How do you hold on to a site that is part backbone, part grease and part charge? This one, on a bacterial DUF5615 domain-containing protein, offers a strand edge with hydrogen bonds to satisfy, a leucine-rich helical surface and an arginine alongside. All structures and binding outcomes here are computed, not measured, and may be mistaken.

Target sequence: MLSADDARQLAFAAVEQRAIVTFNFRDFFELHSQYLAEEREHWGIIFSTAEPIGTLLHRLLRLLNTLSGDELKNQVRWLNEFR

Starting minibinder, 71 residues: ENYIIFITWYSADNAPEEVKEAVKEAAKEVEEEEEDEVAAVANDGGGITVYYAYKKNGEKVFAKIEIIPLQ

Predicted structure:
């Protein structure tokens, strides 16, 4: 069950060509799947467990040094990869 | 758990002035002569914005990370 807020947030991010980082794996993975089925584009969905803000930022900076925005287009990734 | 995060990437040519200025000011505060990697943090009471400058494949790039409360 998707909330209208989640769908709106992904749509806004996609229009602005921004990646989105979320703790809501189930809802956003379903949105990702719907986008693929509808041939709609998004600019990346990054999943994370809930962590202290400092930990999230550290991992995000590692991600930025590893991936480009173009590499995230239409992709899902897990922030835990960048521990 | 009550926030969402957006990430925007910019080439050096396309980075907004606010991004460049925030990074430049942060670089002065840390007295770095070699600015290979600089982060600036801004708070406005409702969220946190991080402006980040770094090198990717030899090119200077910028990123903006926006942390927005979902309350």
């Amino acid at each position: 069950m998707l909330s209208a807020d989640d769908a709106r947030q992904l749509a806004f991010a996609a229009v602005e060509q921004r990646a989105i980082v979320t703790f809501n794996f189930r809802d956003f993975f379903e949105l990702h799947s719907q986008y693929l089925a509808e041939e709609r584009e998004h600019w990346g969905i990054i999943f994370s467990t809930a962590e202290p803000i400092g930990t999230l930022l550290h991992r995000l900076l590692r991600l930025l040094n590893t991936l480009s925005g173009d590499e995230l287009k239409n992709q899902v990734r897990w922030l835990n990869e960048f521990r | 758990e009550n926030y969402i995060i957006f990430i925007t990437w910019y080439s050096a040519d396309n980075a907004p002035e606010e991004v460049k200025e925030a990074v430049k000011e942060a670089a002065k505060e840390v007295e770095e002569e070699e600015e290979d990697e600089v982060a600036a943090v801004a708070n406005d009471g409702g969220g946190i914005t991080v402006y980040y400058a770094y090198k990717k494949n030899g090119e200077k790039v910028f990123a903006k990370i926006e942390i927005i409360p979902l309350q």

Each variant is compared with its parent, the best design so far.

Y3R+W9I edits the binder's first strand, where Tyr3 rests on target Phe23, Ile53 and Leu56, and Trp9 on target Ala19, Leu64, Ser68, Gly69 and Leu72. Would it outcompete the parent?

Result: Yes, it is predicted to, and it becomes the parent. Arg3 keeps target Phe23 and Ile9 keeps Leu64. Binder Lys56 gains target Ser68, while binder Tyr54 loses a hydrogen bond. These mostly reduced contacts don't explain the gain, and neither edit can be credited alone.

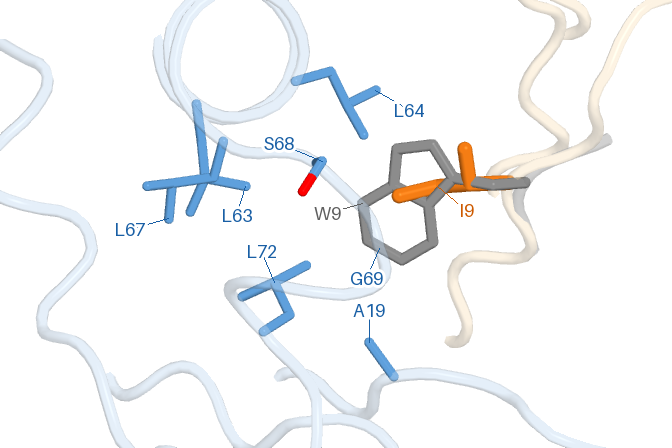
W9I, with the old side chain gray, the new one orange and target residues blue, including Ala19, Leu64 and Leu72. In every panel, a dashed line is a polar contact in that particular model; the text goes by what most predictions agree on, which may be fewer bonds.

Binder Thr8 grazes target Gln17 and Arg18, while Val61, on the binder's fourth strand, has no lasting contact. Is T8K+V61R an improvement?

Result: No, the prediction is roughly equal, so the parent stays. Lys8 hydrogen-bonds to target Glu16's backbone and lies against Arg18, but contacts lost by binder Tyr54, Lys56 and Ile65 may offset that.

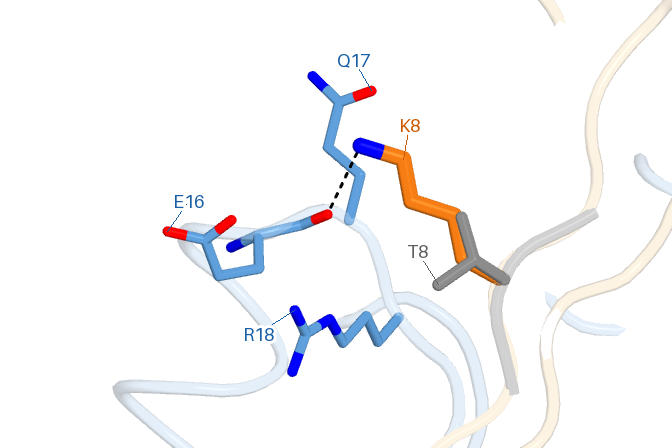
T8K beside target Glu16, Gln17 and Arg18.

F6Y+T8F changes that same threonine and binder Phe6, which sits against target Ala13, Arg18 and Ile20. Stronger or weaker?

Result: Weaker, as modelled. Tyr6 gives up target Arg18, which Phe8 now covers, and binder Ala63 and Ile65 leave the target's leucines. A bulky ring at position 8 may shift the sheet.

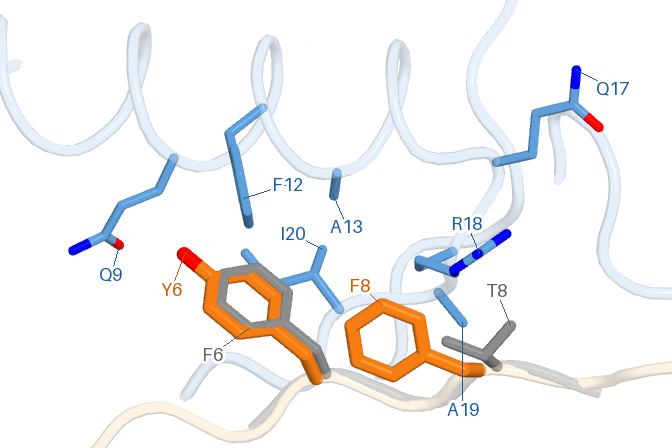
F6Y+T8F with target Ala13, Arg18 and Ile20.

T8K+S11V+V61R combines the earlier pair with an edit at first-strand Ser11, which has no steady target partner. Would it beat the parent?

Result: No, it is predicted to lose badly, with no reliable binding position. Only S11V separates it from the neutral pair, implicating valine, perhaps through a change in the binder's own shape.

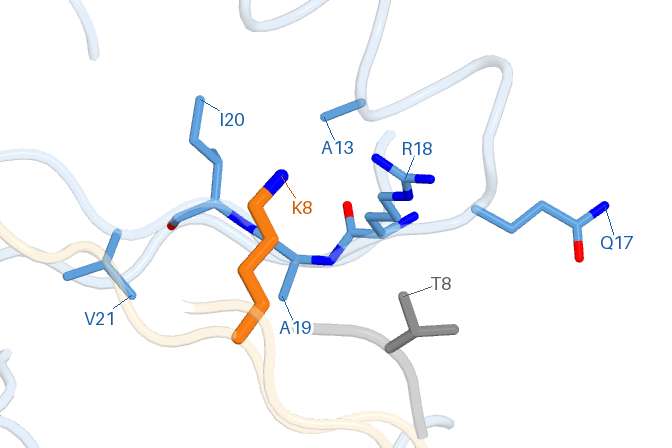
T8K overlaid on the parent's pose, near target Gln17, Arg18 and Ala19.

Binder Ile4 touches target Gln9 and Ile20, and binder Ile7 pairs backbones with target Ala19 while touching Val21. Third-strand Lys56 hydrogen-bonds to the target backbone at Asn65 and Thr66. Does I4L+I7Y+K56T improve things?

Result: No, a large predicted step backward. The complex is too uncertain to read. Tyrosine might crowd the strand pairing and threonine might lack lysine's reach, but the effects can't be separated.

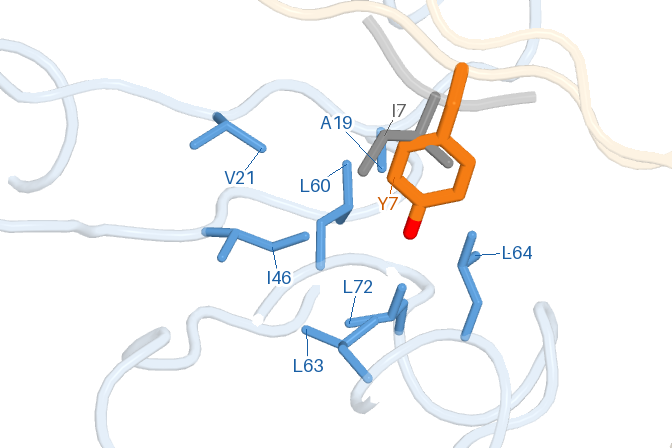
I7Y among target Ala19, Val21, Leu60 and Leu64.

Y54I+E66K replaces binder Tyr54, which lies on target Leu64 and Asn65, and binder Glu66, which forms a salt bridge with target Arg18. Tighter binding or looser?

Result: Far looser, by prediction. Ile54 retains only Asn65, the salt bridge vanishes, and binder Lys56 loses its hydrogen bonds. Both uncovering leucine and putting positive charge near arginine could contribute.

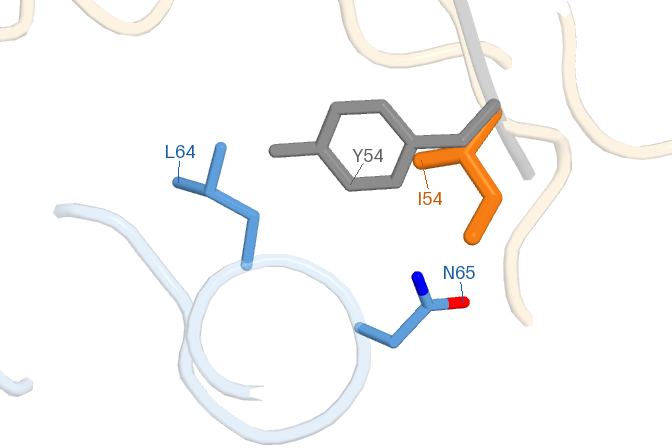
Y54I beside target Leu64 and Asn65.

Binder Glu1, in the opening loop, touches target Phe23, and binder Ile4 meets target Gln9 and Ile20. Would E1Q+I4P outcompete the parent?

Result: No, it is expected to lose. Pro4 keeps only Gln9, and binder positions 1 and 3 both release Phe23. Proline lacks an amide hydrogen and restricts the backbone, so it probably distorts the strand.

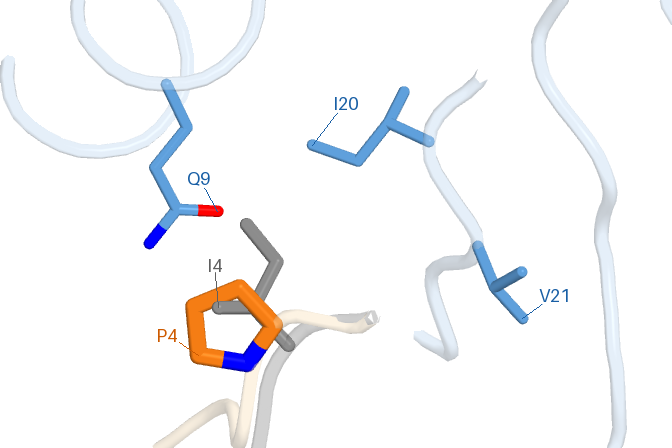
I4P near target Gln9, Ile20 and Val21.

T8K+E17K+K56F changes the binder's lightly engaged Thr8, its noncontacting helical Glu17, and its Lys56, which meets target Asn65 through Ser68. Is this an improvement?

Result: Yes, a predicted improvement, and all three edits carry forward. Phe56 lies along that same stretch, and Lys8 bonds to target Glu16's backbone while resting on Arg18, although binder Ile65 loses its leucine contacts. A broad ring may suit this helix-to-loop junction, but no variant isolates it.

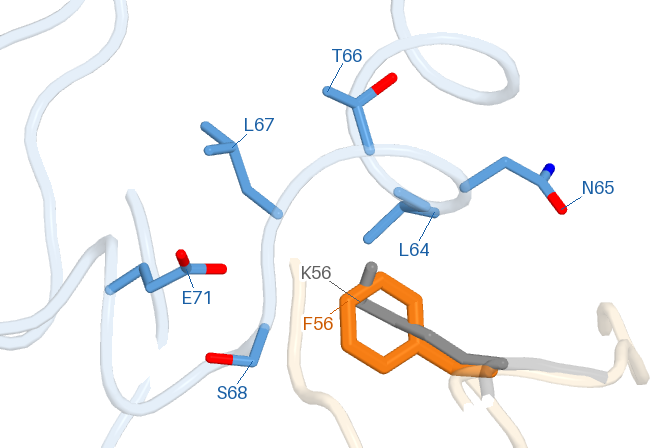
K56F with target Asn65, Thr66, Leu67 and Ser68.

I4P+F6Y alters two first-strand residues that both touch target Ile20. Stronger or weaker than the new parent?

Result: Predicted weaker. Tyr6 preserves phenylalanine's contacts, but Pro4 loses Ile20 and binder Ile5 slips off target Leu60. Proline again looks the likelier cause.

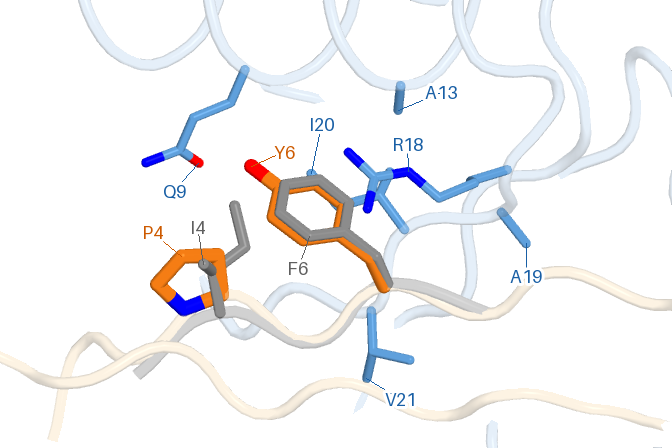
I4P+F6Y near target Gln9, Ala13, Arg18 and Ile20.

Neither Gly45, in a binder loop, nor binder Val61 steadily touches the target. Would G45D+V61R win out?

Result: Plausibly not; the models look evenly matched, and the parent stays. Neither new side chain engages the target, so both charges probably face water.

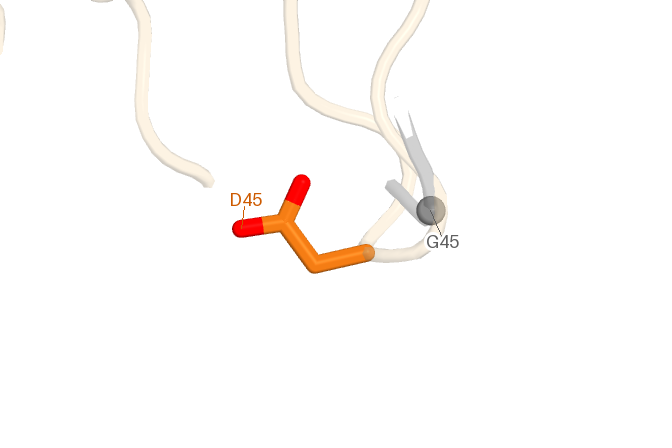
G45D, with the parent overlaid on the variant's pose and no target residue close enough to draw.

I4P+K55R+V61R changes the binder's Ile4, on target Gln9 and Ile20, its Lys55, brushing target Asn65, and its unengaged Val61. Is that a step forward?

Result: No, a computed step backward. Pro4 again loses Ile20, while Arg55 only skims target Asn65 and Arg61 only skims Ser68 and Gly69. The shared proline best accounts for the repeated decline.

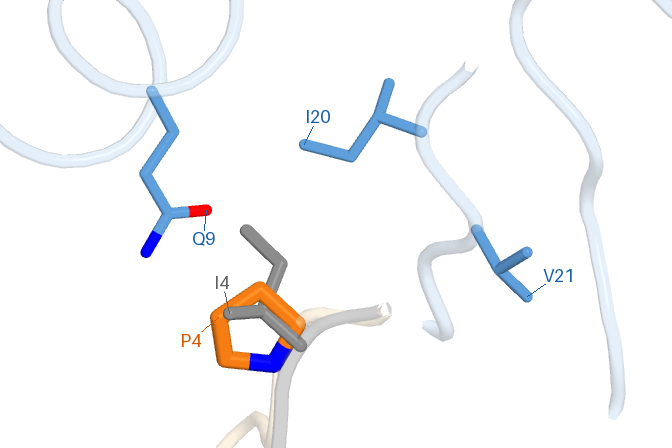
I4P with target Gln9, Ile20 and Val21.

F6Y+V61R pairs an edit at binder Phe6, on target Ala13, Arg18 and Ile20, with one at the noncontacting Val61. Does binding strengthen or weaken?

Result: Neither; predicted binding is about equal, and the parent remains. Tyr6 adds target Phe12, binder Arg3 reaches target Ile53, and binder Glu37 hydrogen-bonds to target Asn65. Tyrosine seems tolerated, though the extra contacts bring no evident benefit.

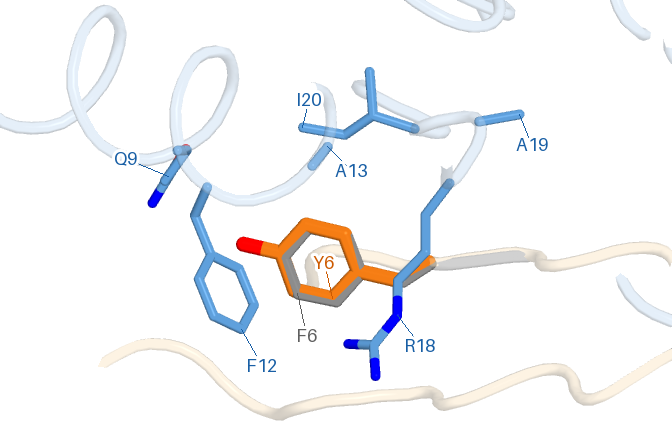
F6Y among target Phe12, Ala13, Arg18 and Ile20.

Binder Lys55 brushes target Asn65, and Leu70, in the binder's tail, grazes target Gln9. Would K55I+L70T outdo the parent?

Result: Probably not; they are evenly matched in prediction, so neither edit is kept. Ile55 still skims Asn65 and Thr70 disengages, suggesting these fringe contacts matter little.

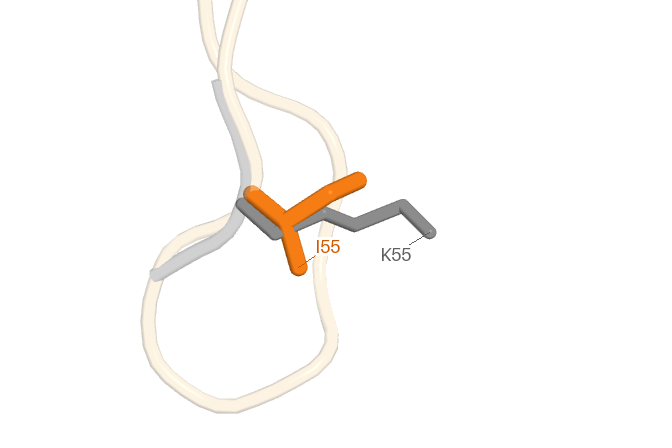
K55I, with no target residue near enough to show.

E1Q+F6Y+S11V changes the binder's Glu1, on target Phe23, its Phe6, on the patch around target Ile20, and its noncontacting Ser11. Any improvement?

Result: No, a steep predicted decline, without a trustworthy bound arrangement. Since Tyr6 can be tolerated, suspicion again falls on Val11, though Gln1 may contribute.

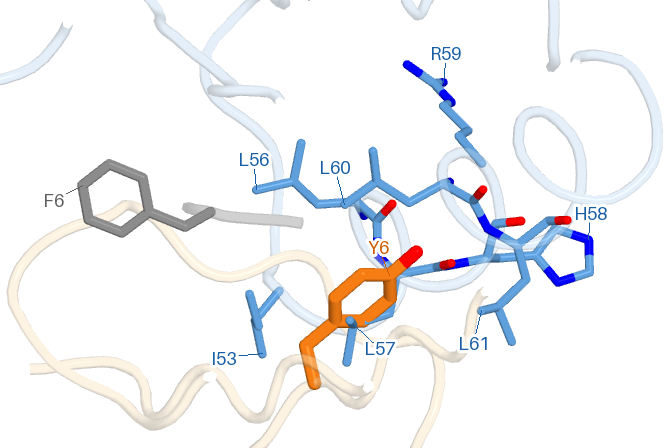
F6Y overlaid on the parent's pose, with target Ile53, Leu57 and Leu60.

F6Y+D13K edits that same ring beside target Ile20, plus Asp13, a binder loop residue with no steady contact. Stronger or weaker?

Result: Neither; computed binding is about equal, leaving the parent in place. Tyr6 again adds target Phe12, and Lys13 stays unengaged. Either aromatic ring appears to serve at position 6.

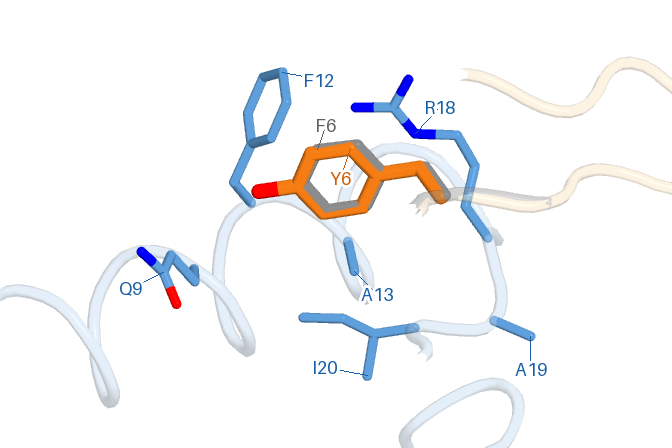
F6Y beside target Phe12, Ala13, Arg18 and Ile20.

On the binder's third strand, Tyr52 covers target Leu61 and Leu64 and hydrogen-bonds to Asn65, while Tyr54 touches target Leu64 and Asn65. Would Y52R+Y54M outcompete the parent?

Result: No, it is predicted to lose heavily. Met54 keeps its partners, but Arg52 retains only Leu61. Binder Phe56 trades target Asn65 and Thr66 for Gly69. Arginine likely cannot reproduce tyrosine's combination of a nonpolar face and a well-placed hydroxyl.

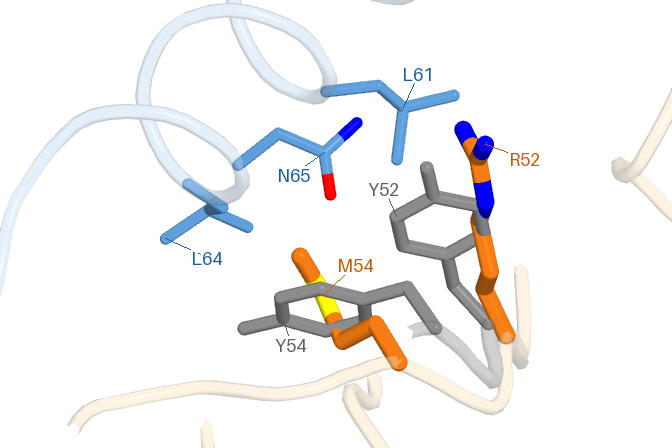
Y52R+Y54M with target Leu61, Leu64 and Asn65.

P16M+N57K+V61R changes two binder loop residues and fourth-strand Val61, none steadily touching the target. Is it an improvement?

Result: No, a modelled step backward. The replacements also lack steady contacts, so the interface offers no explanation. Pro16 or Asn57 may help shape the binder's loops.

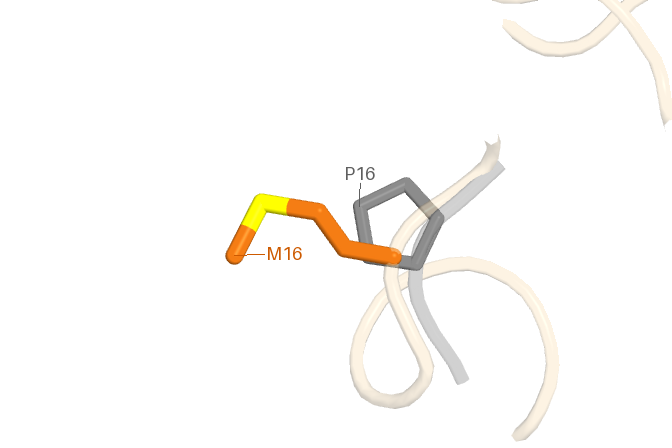
P16M, with no target residue within drawing range.

Binder Arg3 now only grazes target Phe23, Glu51, Ile53 and Leu56, while binder Ile7 pairs with target Ala19 and nestles against Val21 and Leu60. Is R3V+I7Q stronger or weaker?

Result: Much weaker in prediction, with no dependable docking. Burying polar glutamine among hydrophobic residues is a plausible cause, though Val3 cannot be cleared.

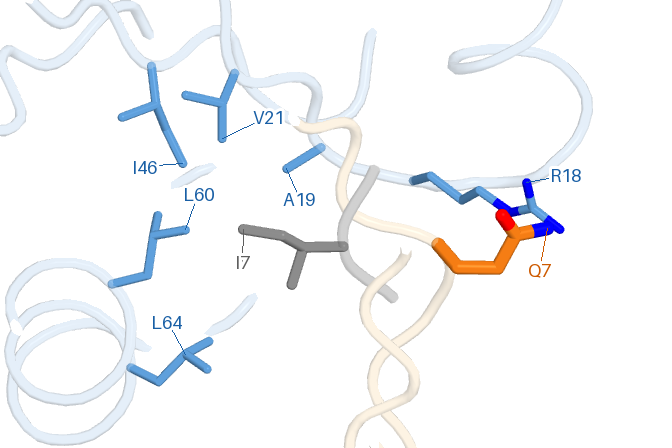
I7Q overlaid on the parent's pose, near target Ala19, Val21 and Leu60.

The best design overall is Y3R+T8K+W9I+E17K+K56F, which has a confidently modelled interface and is predicted to bind better than the start.

Final sequence: ENRIIFIKIYSADNAPKEVKEAVKEAAKEVEEEEEDEVAAVANDGGGITVYYAYKFNGEKVFAKIEIIPLQ

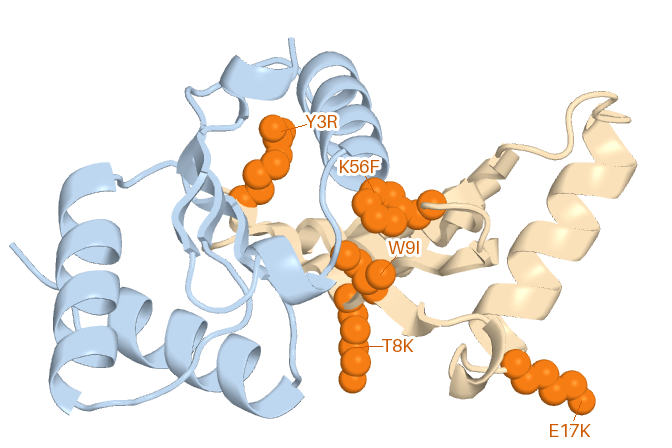
The final complex, with the target pale blue, the binder pale orange and side chains changed from the start as orange spheres.

So what does this target want? The predictions favor a binder strand that pairs with target Ala19 and Val21 through the backbones of Ile7 and Ile5, supported by hydrophobic Ile4 and an aromatic ring at position 6. They favor binder Tyr52 and Tyr54 over target Leu64 and Asn65, with nonpolar Val50, Ala63 and Ile67 covering more of the target's helical surface. Near target Arg18, the preferred design keeps acidic Glu66 and adds Lys8. That lysine, like binder Phe56, Arg3 and Ile9, is favored only as part of a combination.

The same predictions argue against proline at binder position 4 and valine at 11. Less directly, they discourage tyrosine or glutamine at 7, phenylalanine at 8, replacing the third-strand tyrosines, and reversing the charge at 66.